The problem this site poses is mixed chemistry in a small area: an exposed aromatic patch that needs nonpolar cover, bordered by amides, acids and a cluster of positive charges. The target is a bacteriocin immunity protein from Enterococcus, and the binder is an 84-residue three-helix miniprotein.

Target sequence: MDKEIAISLLEKFKKCLIVSKDQEPIKKVIQELDLTLQDLKVNNYEGITLPIRLSEFTNKVNLAFAFEGLRLSEEQSKSWELLKEAVIKGRQGDRVGLSMLLGIM

Starting binder sequence: VRERRRELREAFERALAAARDNPGDPEKRYRELEELVDFIERNGERIDDDLVDVFENIIMRAVAHGYPSSDADKLRERFLRYLR

Predicted complex (target, then binder):
């Protein structure tokens, strides 16, 4: 997974979400998205470390869906699904690298 | 009833926190994961697709840290019984 693609997906998602920023769950997601973007722009994430970092954001969004009443428009949902799928595929493609990073191998 | 949903969220948060890290205590990681599934079963909680991805993040990190894959598969089966 390429860092520039990840930043682009996050920025597109944020842009879609801003129209709904008055809704409390959306506001919290935007806050977490901003923290994630700032972290990616300041720090070097390569290989498996990038989808791992992005999963911290996607987990928070999924928890907001399940527990905080987060609801997305059709356009927001399409942007979310693209981001989520990219993160999942990045994790799946790097499972061996994840084990080596965590010192299991 | 609504207190159970808050307790469910807290169980996910504890399991995520234990899974996030630093291999200090693998037993705690496994215990929090198993307690999450026990809580769901004990209370008959219903799970949606959003929580499946969160659960997979937790369980994949547990397996990466040595939780047996066969036990992980059993936890997945138990968890998915409650999928809406």
């Amino acid at each position: 997974m390429d860092k520039e693609i990840a930043i682009s997906l996050l920025e597109k998602f944020k842009k879609c979400l801003i129209v709904s920023k008055d809704q409390e769950p959306i506001k919290k997601v935007i806050q977490e998205l901003d923290l994630t973007l700032q972290d990616l722009k300041v720090n070097n994430y390569e290989g498996i470390t990038l989808p791992i970092r992005l999963s911290e954001f996607t987990n928070k969004v999924n928890l907001a869906f399940a527990f905080e009443g987060l609801r997305l428009s059709e356009e927001q949902s399409k942007s979310w699904e693209l981001l989520k799928e990219a993160v999942i595929k990045g994790r799946q493609g790097d499972r061996v690298g994840l084990s080596m990073l965590l010192g299991i191998m | 009833v609504r207190e159970r949903r808050r307790e469910l969220r807290e169980a996910f948060e504890r399991a995520l926190a234990a899974a996030r890290d630093n291999p200090g205590d693998p037993e705690k990681r496994y215990r929090e994961l198993e307690e999450l599934v026990d809580f769901i079963e004990r209370n008959g909680e219903r799970i949606d697709d959003d929580l499946v991805d969160v659960f997979e993040n937790i369980i994949m990190r547990a397996v990466a840290h040595g939780y047996p894959s066969s036990d992980a598969d059993k936890l997945r089966e138990r968890f998915l019984r409650y999928l809406r």

Every structure and every effect on binding described here is the output of a prediction model; none comes from a laboratory test.

On the target, Leu63, Phe65, Ala66 and Phe67 form the greasy center. Asn59 and Asn62 lie beside it, Glu56 and Glu68 add negative charge, and Lys84, Arg91 and Arg95 add positive charge. The starting binder covers Phe67 with Arg5, Leu8, Arg9 and Phe12 of helix 1 and Leu51 of helix 3. Arg9 also forms a salt bridge with Glu68, and Asn57 hydrogen-bonds to Asn59. This design is the first incumbent.

### Arg9Asp/Asn57Pro

What the Arg9Asp/Asn57Pro variant is predicted to do to binding, relative to the incumbent, is reduce it sharply. The incumbent stays. Binder Arg9 pairs with target Glu68, and binder Asn57 hydrogen-bonds to target Asn59; for the variant, the model finds no placement clear enough to read contacts from. Asp9 would probably set negative charge against Glu68, but proline in the middle of helix 3 is also suspect, and the two effects are not separated.

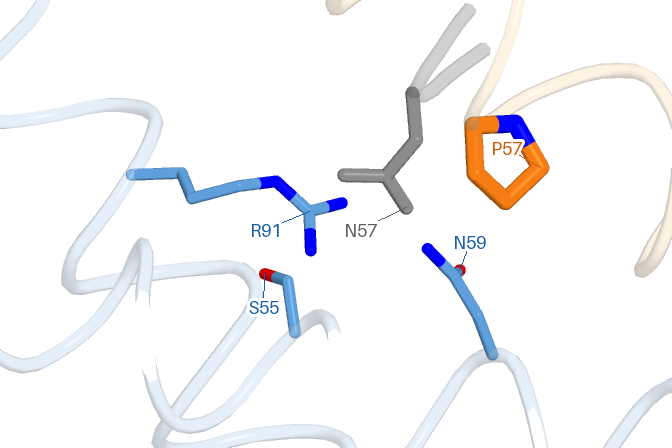
Asn57Pro laid onto the earlier design's pose, with the old side chain gray, the new one orange and target residues Ser55, Asn59 and Arg91 blue. The close-ups each come from a single predicted structure, whose polar contacts are dashed; the description keeps to bonds found in a majority of the models.

### Glu13Ile/Asp53Ala/Asn57Thr/His65Phe

As a variant of the incumbent, Glu13Ile/Asp53Ala/Asn57Thr/His65Phe is a weaker predicted binder of the target, by a plain margin, and is not kept. Thr57 keeps the hydrogen bond to target Asn59. Residue 13 still only grazes Leu63, residue 53 stays at the edge of Asn62, and residue 65 has no lasting contact before or after. Elsewhere, Arg9 loses its packing against Glu68 and Val54 its packing against Asn62. These losses fit the decline but do not say which mutation causes it.

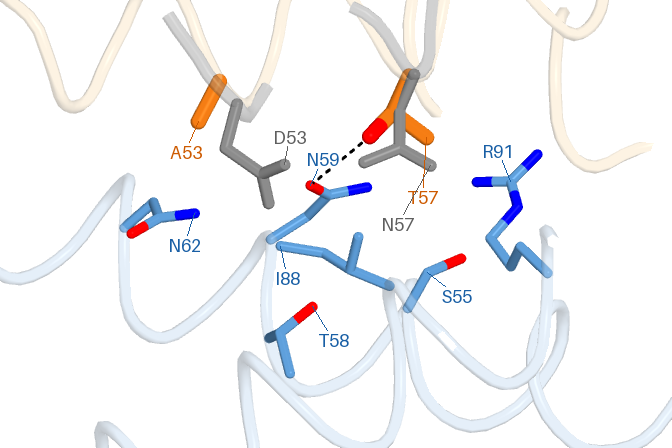
Asn57Thr and Asp53Ala beside target residues Asn59, Asn62, Ile88 and Arg91.

### Arg9Leu/Phe12Trp

Arg9Leu/Phe12Trp within the binding region of the binder is predicted to disfavor binding to the target, plainly though not drastically. The incumbent remains. Leu9 still covers target Phe67 but gives up the salt bridge with Glu68. Trp12 keeps the contact with Phe67 and adds Leu63, while Val54 moves its contact from Leu63 to Asn59. The larger indole may crowd this nonpolar patch, though the pair does not isolate its effect.

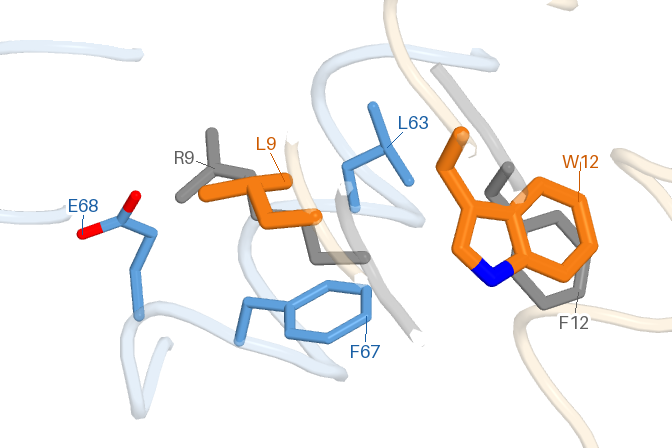
Arg9Leu and Phe12Trp beside target residues Leu63, Phe67 and Glu68.

### Glu13Lys/Arg20Gln/Leu51Tyr/Asn57Thr

Consider Glu13Lys/Arg20Gln/Leu51Tyr/Asn57Thr. Relative to the incumbent, the predicted affinity of this binder for the target is greatly lowered, so nothing is carried forward. In the incumbent, Leu51 rests on target Ala66 and Phe67, Asn57 bonds to Asn59, and Glu13 and Arg20 only skim Leu63 and Glu56. The variant has no clearly modelled pose, so its new contacts are unknown. Tyr51, bulkier and more polar than leucine, is a plausible culprit, but the four mutations are not separated.

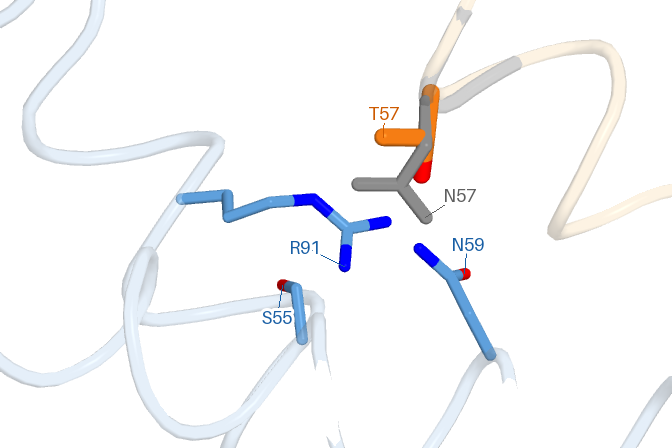
Asn57Thr laid onto the earlier design's pose, beside target residues Ser55, Asn59 and Arg91.

### Asp50Pro

What the Asp50Pro variant is predicted to do to binding, relative to the incumbent, is improve it by a large margin. It becomes the new incumbent. Residue 50 lies early in helix 3, and both Asp50 and Pro50 contact target Asn62 and Phe65. The partners are unchanged, so the gain probably reflects the side chain itself: proline offers a compact nonpolar surface to Phe65, where aspartate brings a charge.

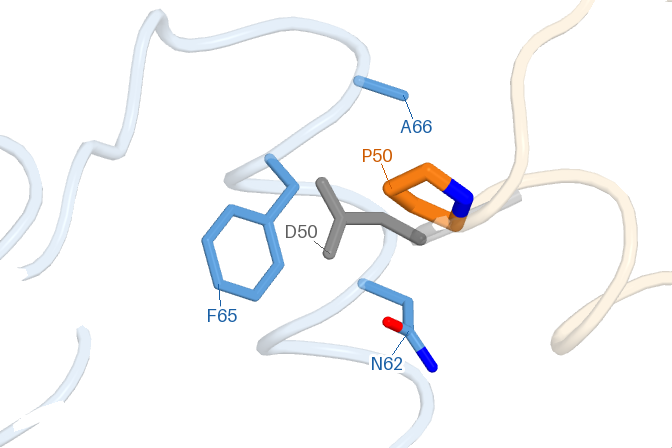
Asp50Pro beside target residues Asn62, Phe65 and Ala66.

### Pro50Gln

As a variant of the incumbent, Pro50Gln is a far weaker predicted binder of the target, and proline is retained. Gln50 touches the same target residues, Asn62 and Phe65. Glutamine is uncharged, so charge alone cannot explain the preference at this position; its polar, flexible side chain is probably a poorer match for Phe65 than the compact ring of proline.

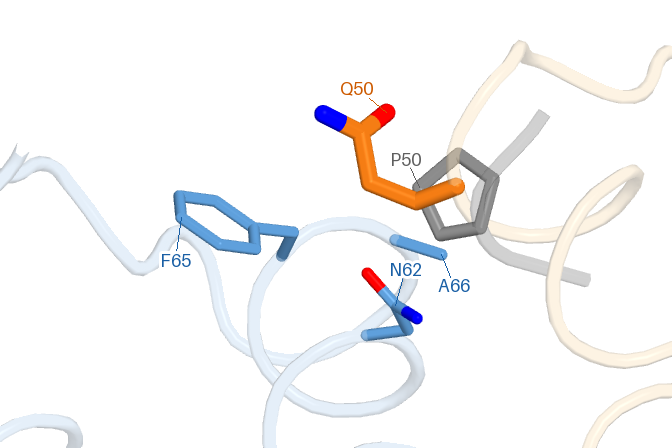
Pro50Gln beside target residues Asn62, Phe65 and Ala66.

### Arg5Trp/Leu8Tyr

Arg5Trp/Leu8Tyr within the binding region of the binder is predicted to disfavor binding to the target strongly. The incumbent stays. Both positions are on helix 1, and both side chains contact target Phe67 before and after the change. Phe12 gains Leu63, while Val54 loses Asn62. More aromatic surface over Phe67 does not help here, perhaps because two larger rings are hard to fit, and the pair leaves their shares unresolved.

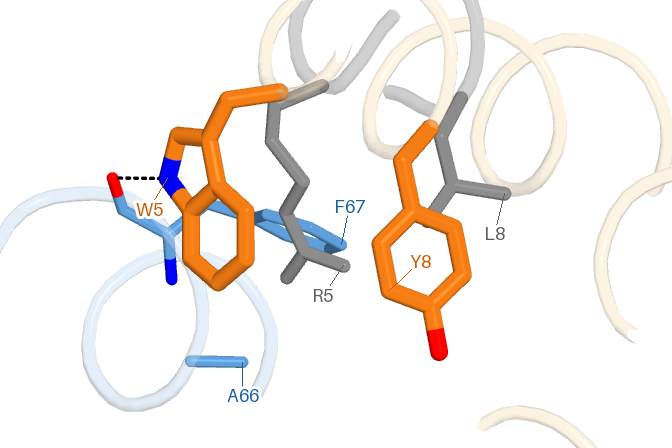
Arg5Trp and Leu8Tyr beside target residues Ala66 and Phe67.

### Pro50Glu/Arg61Lys

Consider Pro50Glu/Arg61Lys. Relative to the incumbent, the predicted affinity of this binder for the target is greatly lowered, and neither mutation is kept. Glu50 still meets target Asn62 and Phe65, but, like Gln50, it replaces a nonpolar ring with a polar chain. Arg61 sits near the like-charged target Arg91, and Lys61 makes no lasting contact. The salt bridge from binder Asp53 to target Lys84 also disappears, as does the contact between Val54 and Asn62.

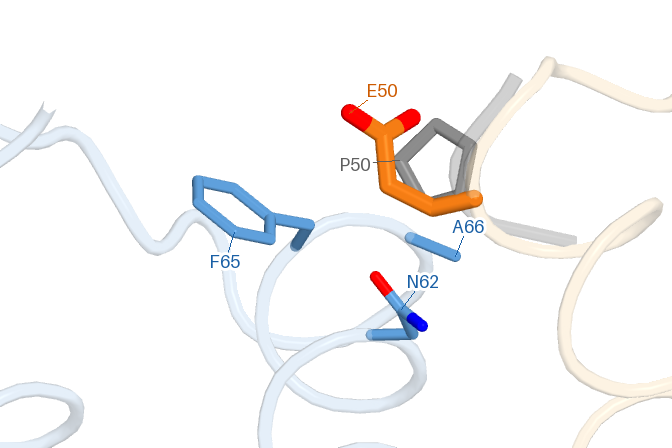
Pro50Glu beside target residues Asn62, Phe65 and Ala66.

### Arg9Ala/Val54Phe

What the Arg9Ala/Val54Phe variant is predicted to do to binding, relative to the incumbent, is reduce it sharply. The incumbent remains. Ala9 still touches target Phe67 but loses the salt bridge with Glu68. Phe54 exchanges Asn62 for Asn59 and Leu63, and the whole pose shifts, bringing Phe12 and Glu13 against Leu63 and Leu16 against Lys60. Phenylalanine is much larger than valine and may force that shift, but the pair does not prove it.

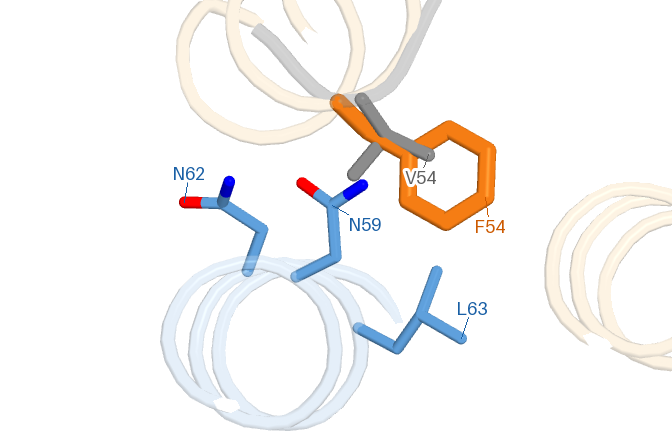
Val54Phe beside target residues Asn59, Asn62 and Leu63.

### Arg9His/Arg61Leu

As a variant of the incumbent, Arg9His/Arg61Leu is an about equally effective predicted binder of the target, so the incumbent is left as it is. His9 keeps contact with target Phe67 but not the salt bridge with Glu68. Leu61 removes a positive charge from near Arg91 without making a lasting contact of its own, and Met60 now reaches Arg91. Losing one favorable charge pair while relieving one unfavorable one may roughly balance.

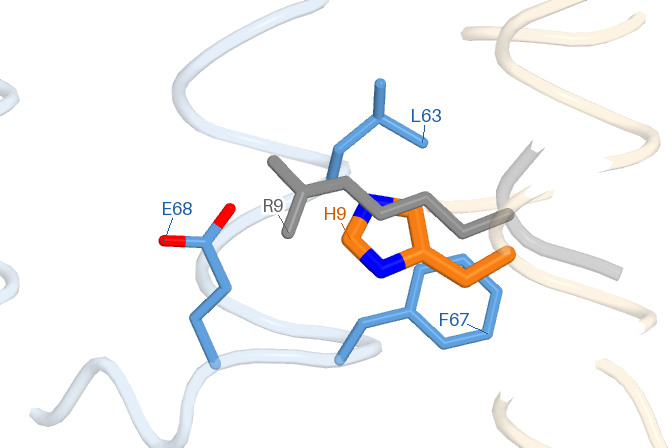
Arg9His beside target residues Leu63, Phe67 and Glu68.

### Glu56Asp/Asn57Ser/Met60Asp/Ala62Ile

Glu56Asp/Asn57Ser/Met60Asp/Ala62Ile, in and around the binding region of the binder, is predicted to favor binding to the target, by a plain margin. All four mutations are carried forward. Met60 rests on target Arg95; Asp60 instead forms a salt bridge with Arg91 and a hydrogen bond to Gln92. Ser57 keeps the hydrogen bond to Asn59, Asp56 comes just within reach of Arg91, and Ile62 has no lasting contact. The pose shifts, and Val54 loses Asn62. Negative charge beside Arg91 is a likely contributor, though the group does not isolate it.

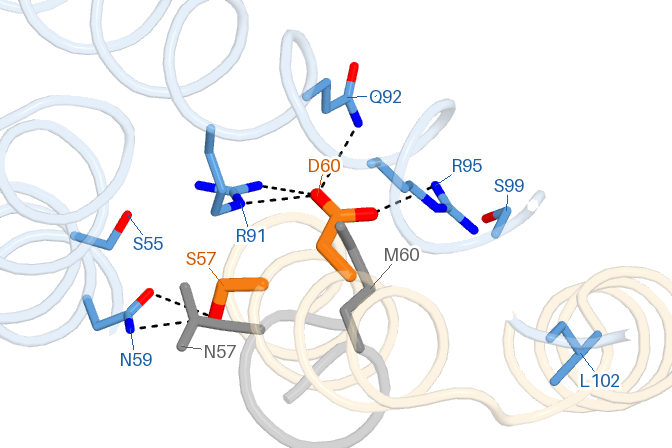
Met60Asp and Asn57Ser beside target residues Asn59, Arg91, Gln92 and Arg95.

### Arg9Leu/Arg42Ala

Consider Arg9Leu/Arg42Ala. Relative to the incumbent, the predicted affinity of this binder for the target is neither raised nor lowered appreciably, and the incumbent stays. Leu9 loses the salt bridge with target Glu68 but covers Leu63 as well as Phe67. Residue 42, on helix 2, has no lasting target contact in either form. Added nonpolar contact probably offsets the lost charge pair.

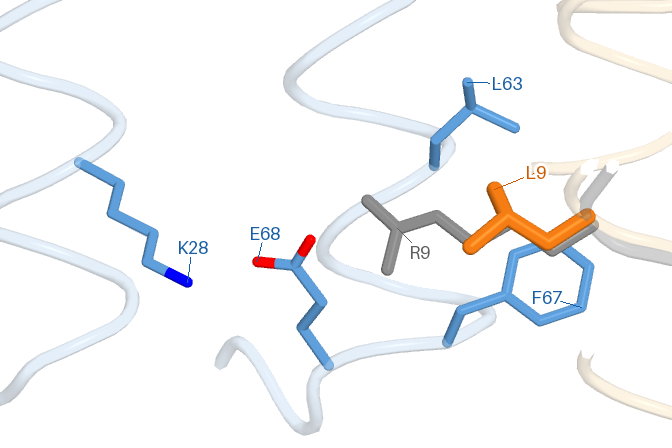
Arg9Leu beside target residues Leu63, Phe67 and Glu68.

### Leu16Asn/Val63Ile

What the Leu16Asn/Val63Ile variant is predicted to do to binding, relative to the incumbent, is reduce it plainly. The mutations are dropped. Leu16 lies against target Asn59; Asn16 hydrogen-bonds to both Asn59 and Glu56. Arg20 gains a salt bridge with Glu56, and Val54 gains contacts with Asn59 and Asn62. Residue 63 has no lasting target contact either way. The contacts look richer, so they do not explain the decline.

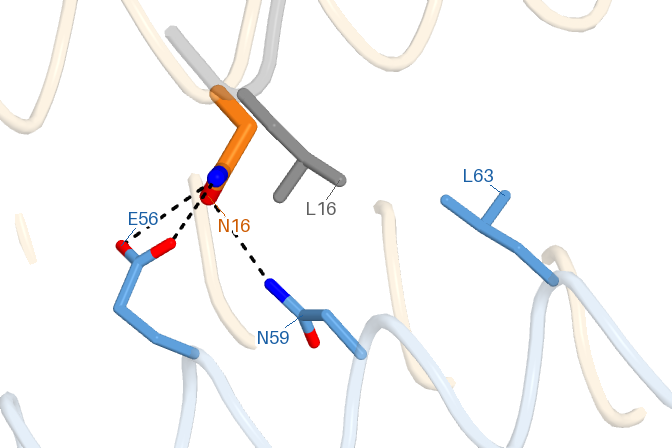
Leu16Asn beside target residues Glu56, Asn59 and Leu63.

### Glu13Met

As a variant of the incumbent, Glu13Met is an about equally effective predicted binder of the target, and Glu13 is retained. Residue 13 grazes target Leu63 before and after, while Arg9 loses its packing against Glu68. With so slight a contact, the nature of this side chain probably matters little.

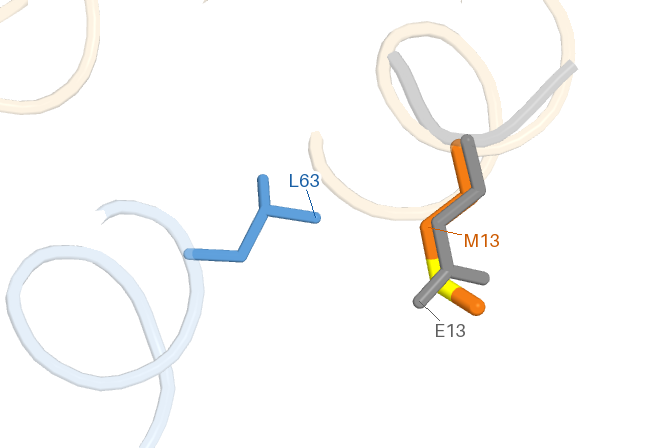
Glu13Met beside target residue Leu63.

### Leu8Lys/Phe12Tyr

Leu8Lys/Phe12Tyr within the binding region of the binder is predicted to disfavor binding to the target strongly, and the incumbent stays. Lys8 still touches target Phe67, as Leu8 does. Tyr12 moves from a light brush with Leu63 to a firmer contact with Phe67, and Leu16 gains Leu63. A likely cost is the charge that Lys8 brings to a nonpolar patch, although Tyr12 is not excluded.

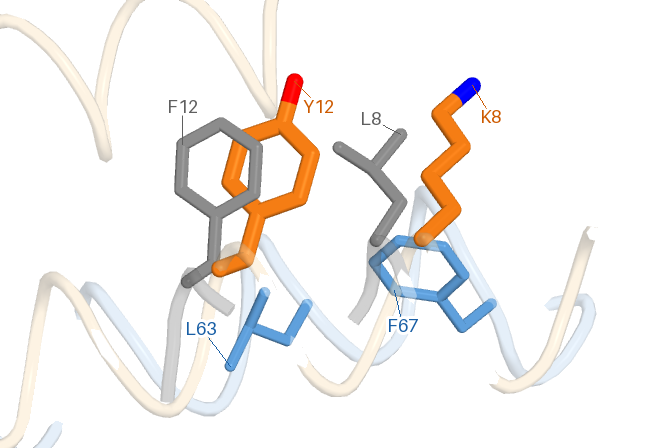
Phe12Tyr and Leu8Lys beside target residues Leu63 and Phe67.

### Asp60Leu

Consider Asp60Leu. Relative to the incumbent, the predicted affinity of this binder for the target is neither raised nor lowered appreciably, and Asp60 is kept. Leu60 still lies against target Arg91 but loses the salt bridge with it and the hydrogen bond to Gln92. The pose shifts: Phe12 now covers Phe67, and Ser57 hydrogen-bonds to Arg91. These new contacts may compensate, so the charge pair at position 60 looks useful rather than essential.

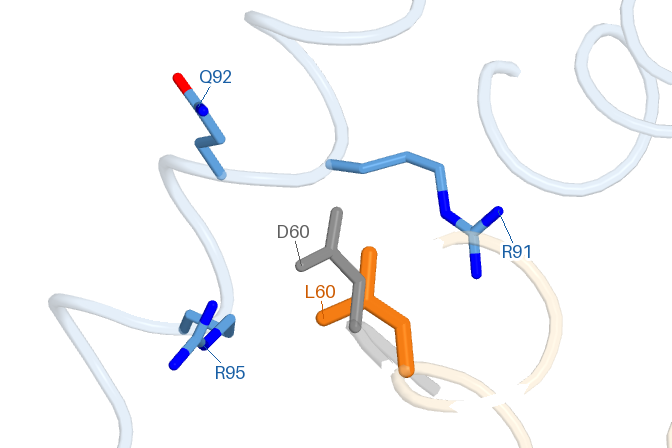
Asp60Leu beside target residues Arg91, Gln92 and Arg95.

### Val1Ser/Lys28Ala

What the Val1Ser/Lys28Ala variant is predicted to do to binding, relative to the incumbent, is improve it plainly. Both mutations are carried forward. Residue 1 is in the loop that begins the chain and residue 28 is on helix 2; neither has a lasting target contact before or after. The contacts therefore offer no explanation for the gain.

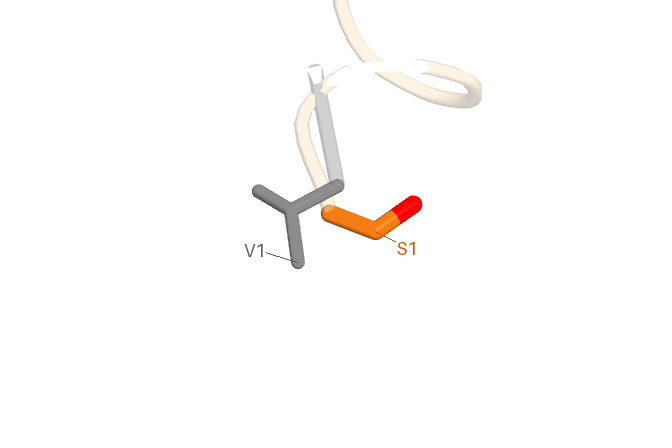
Val1Ser, with no target residue close enough to be drawn.

### Arg20Lys/Val54Phe

As a variant of the incumbent, Arg20Lys/Val54Phe is a far weaker predicted binder of the target, and neither mutation is kept. Lys20 stays against target Glu56 and gains a salt bridge with it, so that contact gives no sign of the loss. Phe54 keeps Leu63 and adds Asn59. As in the earlier pairing with Arg9Ala, phenylalanine is probably too large for this position, though it is never tested alone.

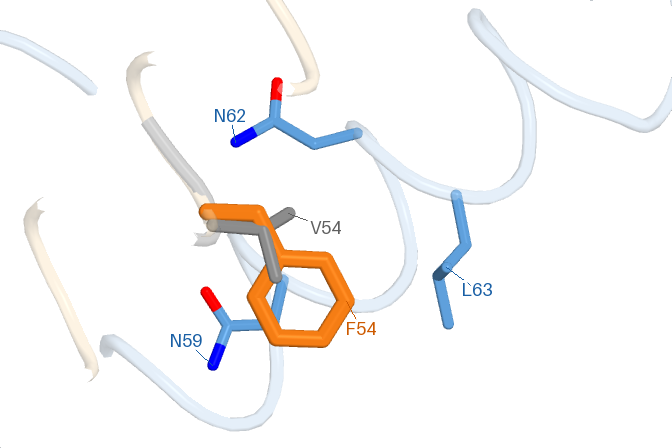
Val54Phe beside target residues Asn59, Asn62 and Leu63.

### Overall best

The overall best is the Val1Ser/Lys28Ala variant, which also carries Asp50Pro and Glu56Asp/Asn57Ser/Met60Asp/Ala62Ile. It is predicted to bind far more strongly than the starting design.

Final binder sequence: SRERRRELREAFERALAAARDNPGDPEARYRELEELVDFIERNGERIDDPLVDVFDSIIDRIVAHGYPSSDADKLRERFLRYLR

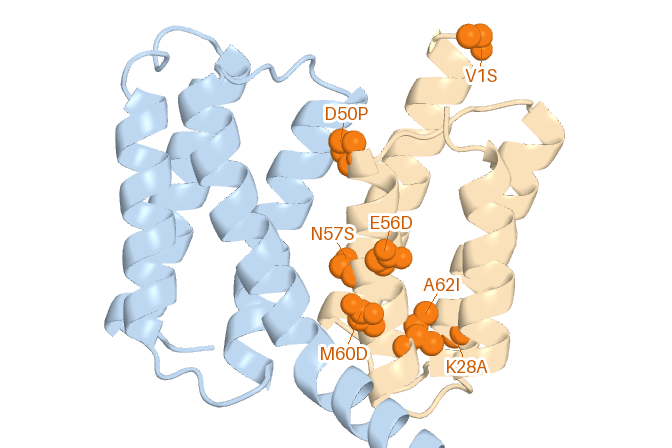
The whole final complex, with the target pale blue, the binder pale orange and the side chains that differ from the start shown as orange spheres.

### What this target wants from a binder

The predictions favor a compact, nonpolar core over target Phe65, Ala66 and Phe67. The clearest lesson is at binder position 50, where proline is strongly preferred: aspartate and glutamine each fare far worse in single swaps, and glutamate does too, alongside Arg61Lys. Leu8 and Leu51 are best left as leucine, since every variant that replaces either one weakens predicted binding, though always with other mutations present. Phe12 follows the same pattern with tryptophan and tyrosine. Val54 should stay small; both variants with phenylalanine there fall far behind.

At the polar rim, residue 57 does well as a small side chain that can hydrogen-bond to target Asn59. Serine belongs to an improving group, whereas threonine keeps the bond in one weaker group, so the bond alone is not enough. Asp60 suits the positive charge of target Arg91, but leucine does about as well. Leu16 seems preferable to asparagine, with the caveat that Val63Ile accompanies that test.

Some positions are forgiving. Arg9 pairs with target Glu68, yet histidine and leucine are tolerated in the improved background; aspartate there is a poor bet, though tested only beside Asn57Pro. Position 13 accepts methionine. What to avoid is polar or charged replacement at the nonpolar center, oversized side chains where the fit is tight, and the assumption that more contacts mean stronger binding: several variants gain contacts and are still predicted to bind less well.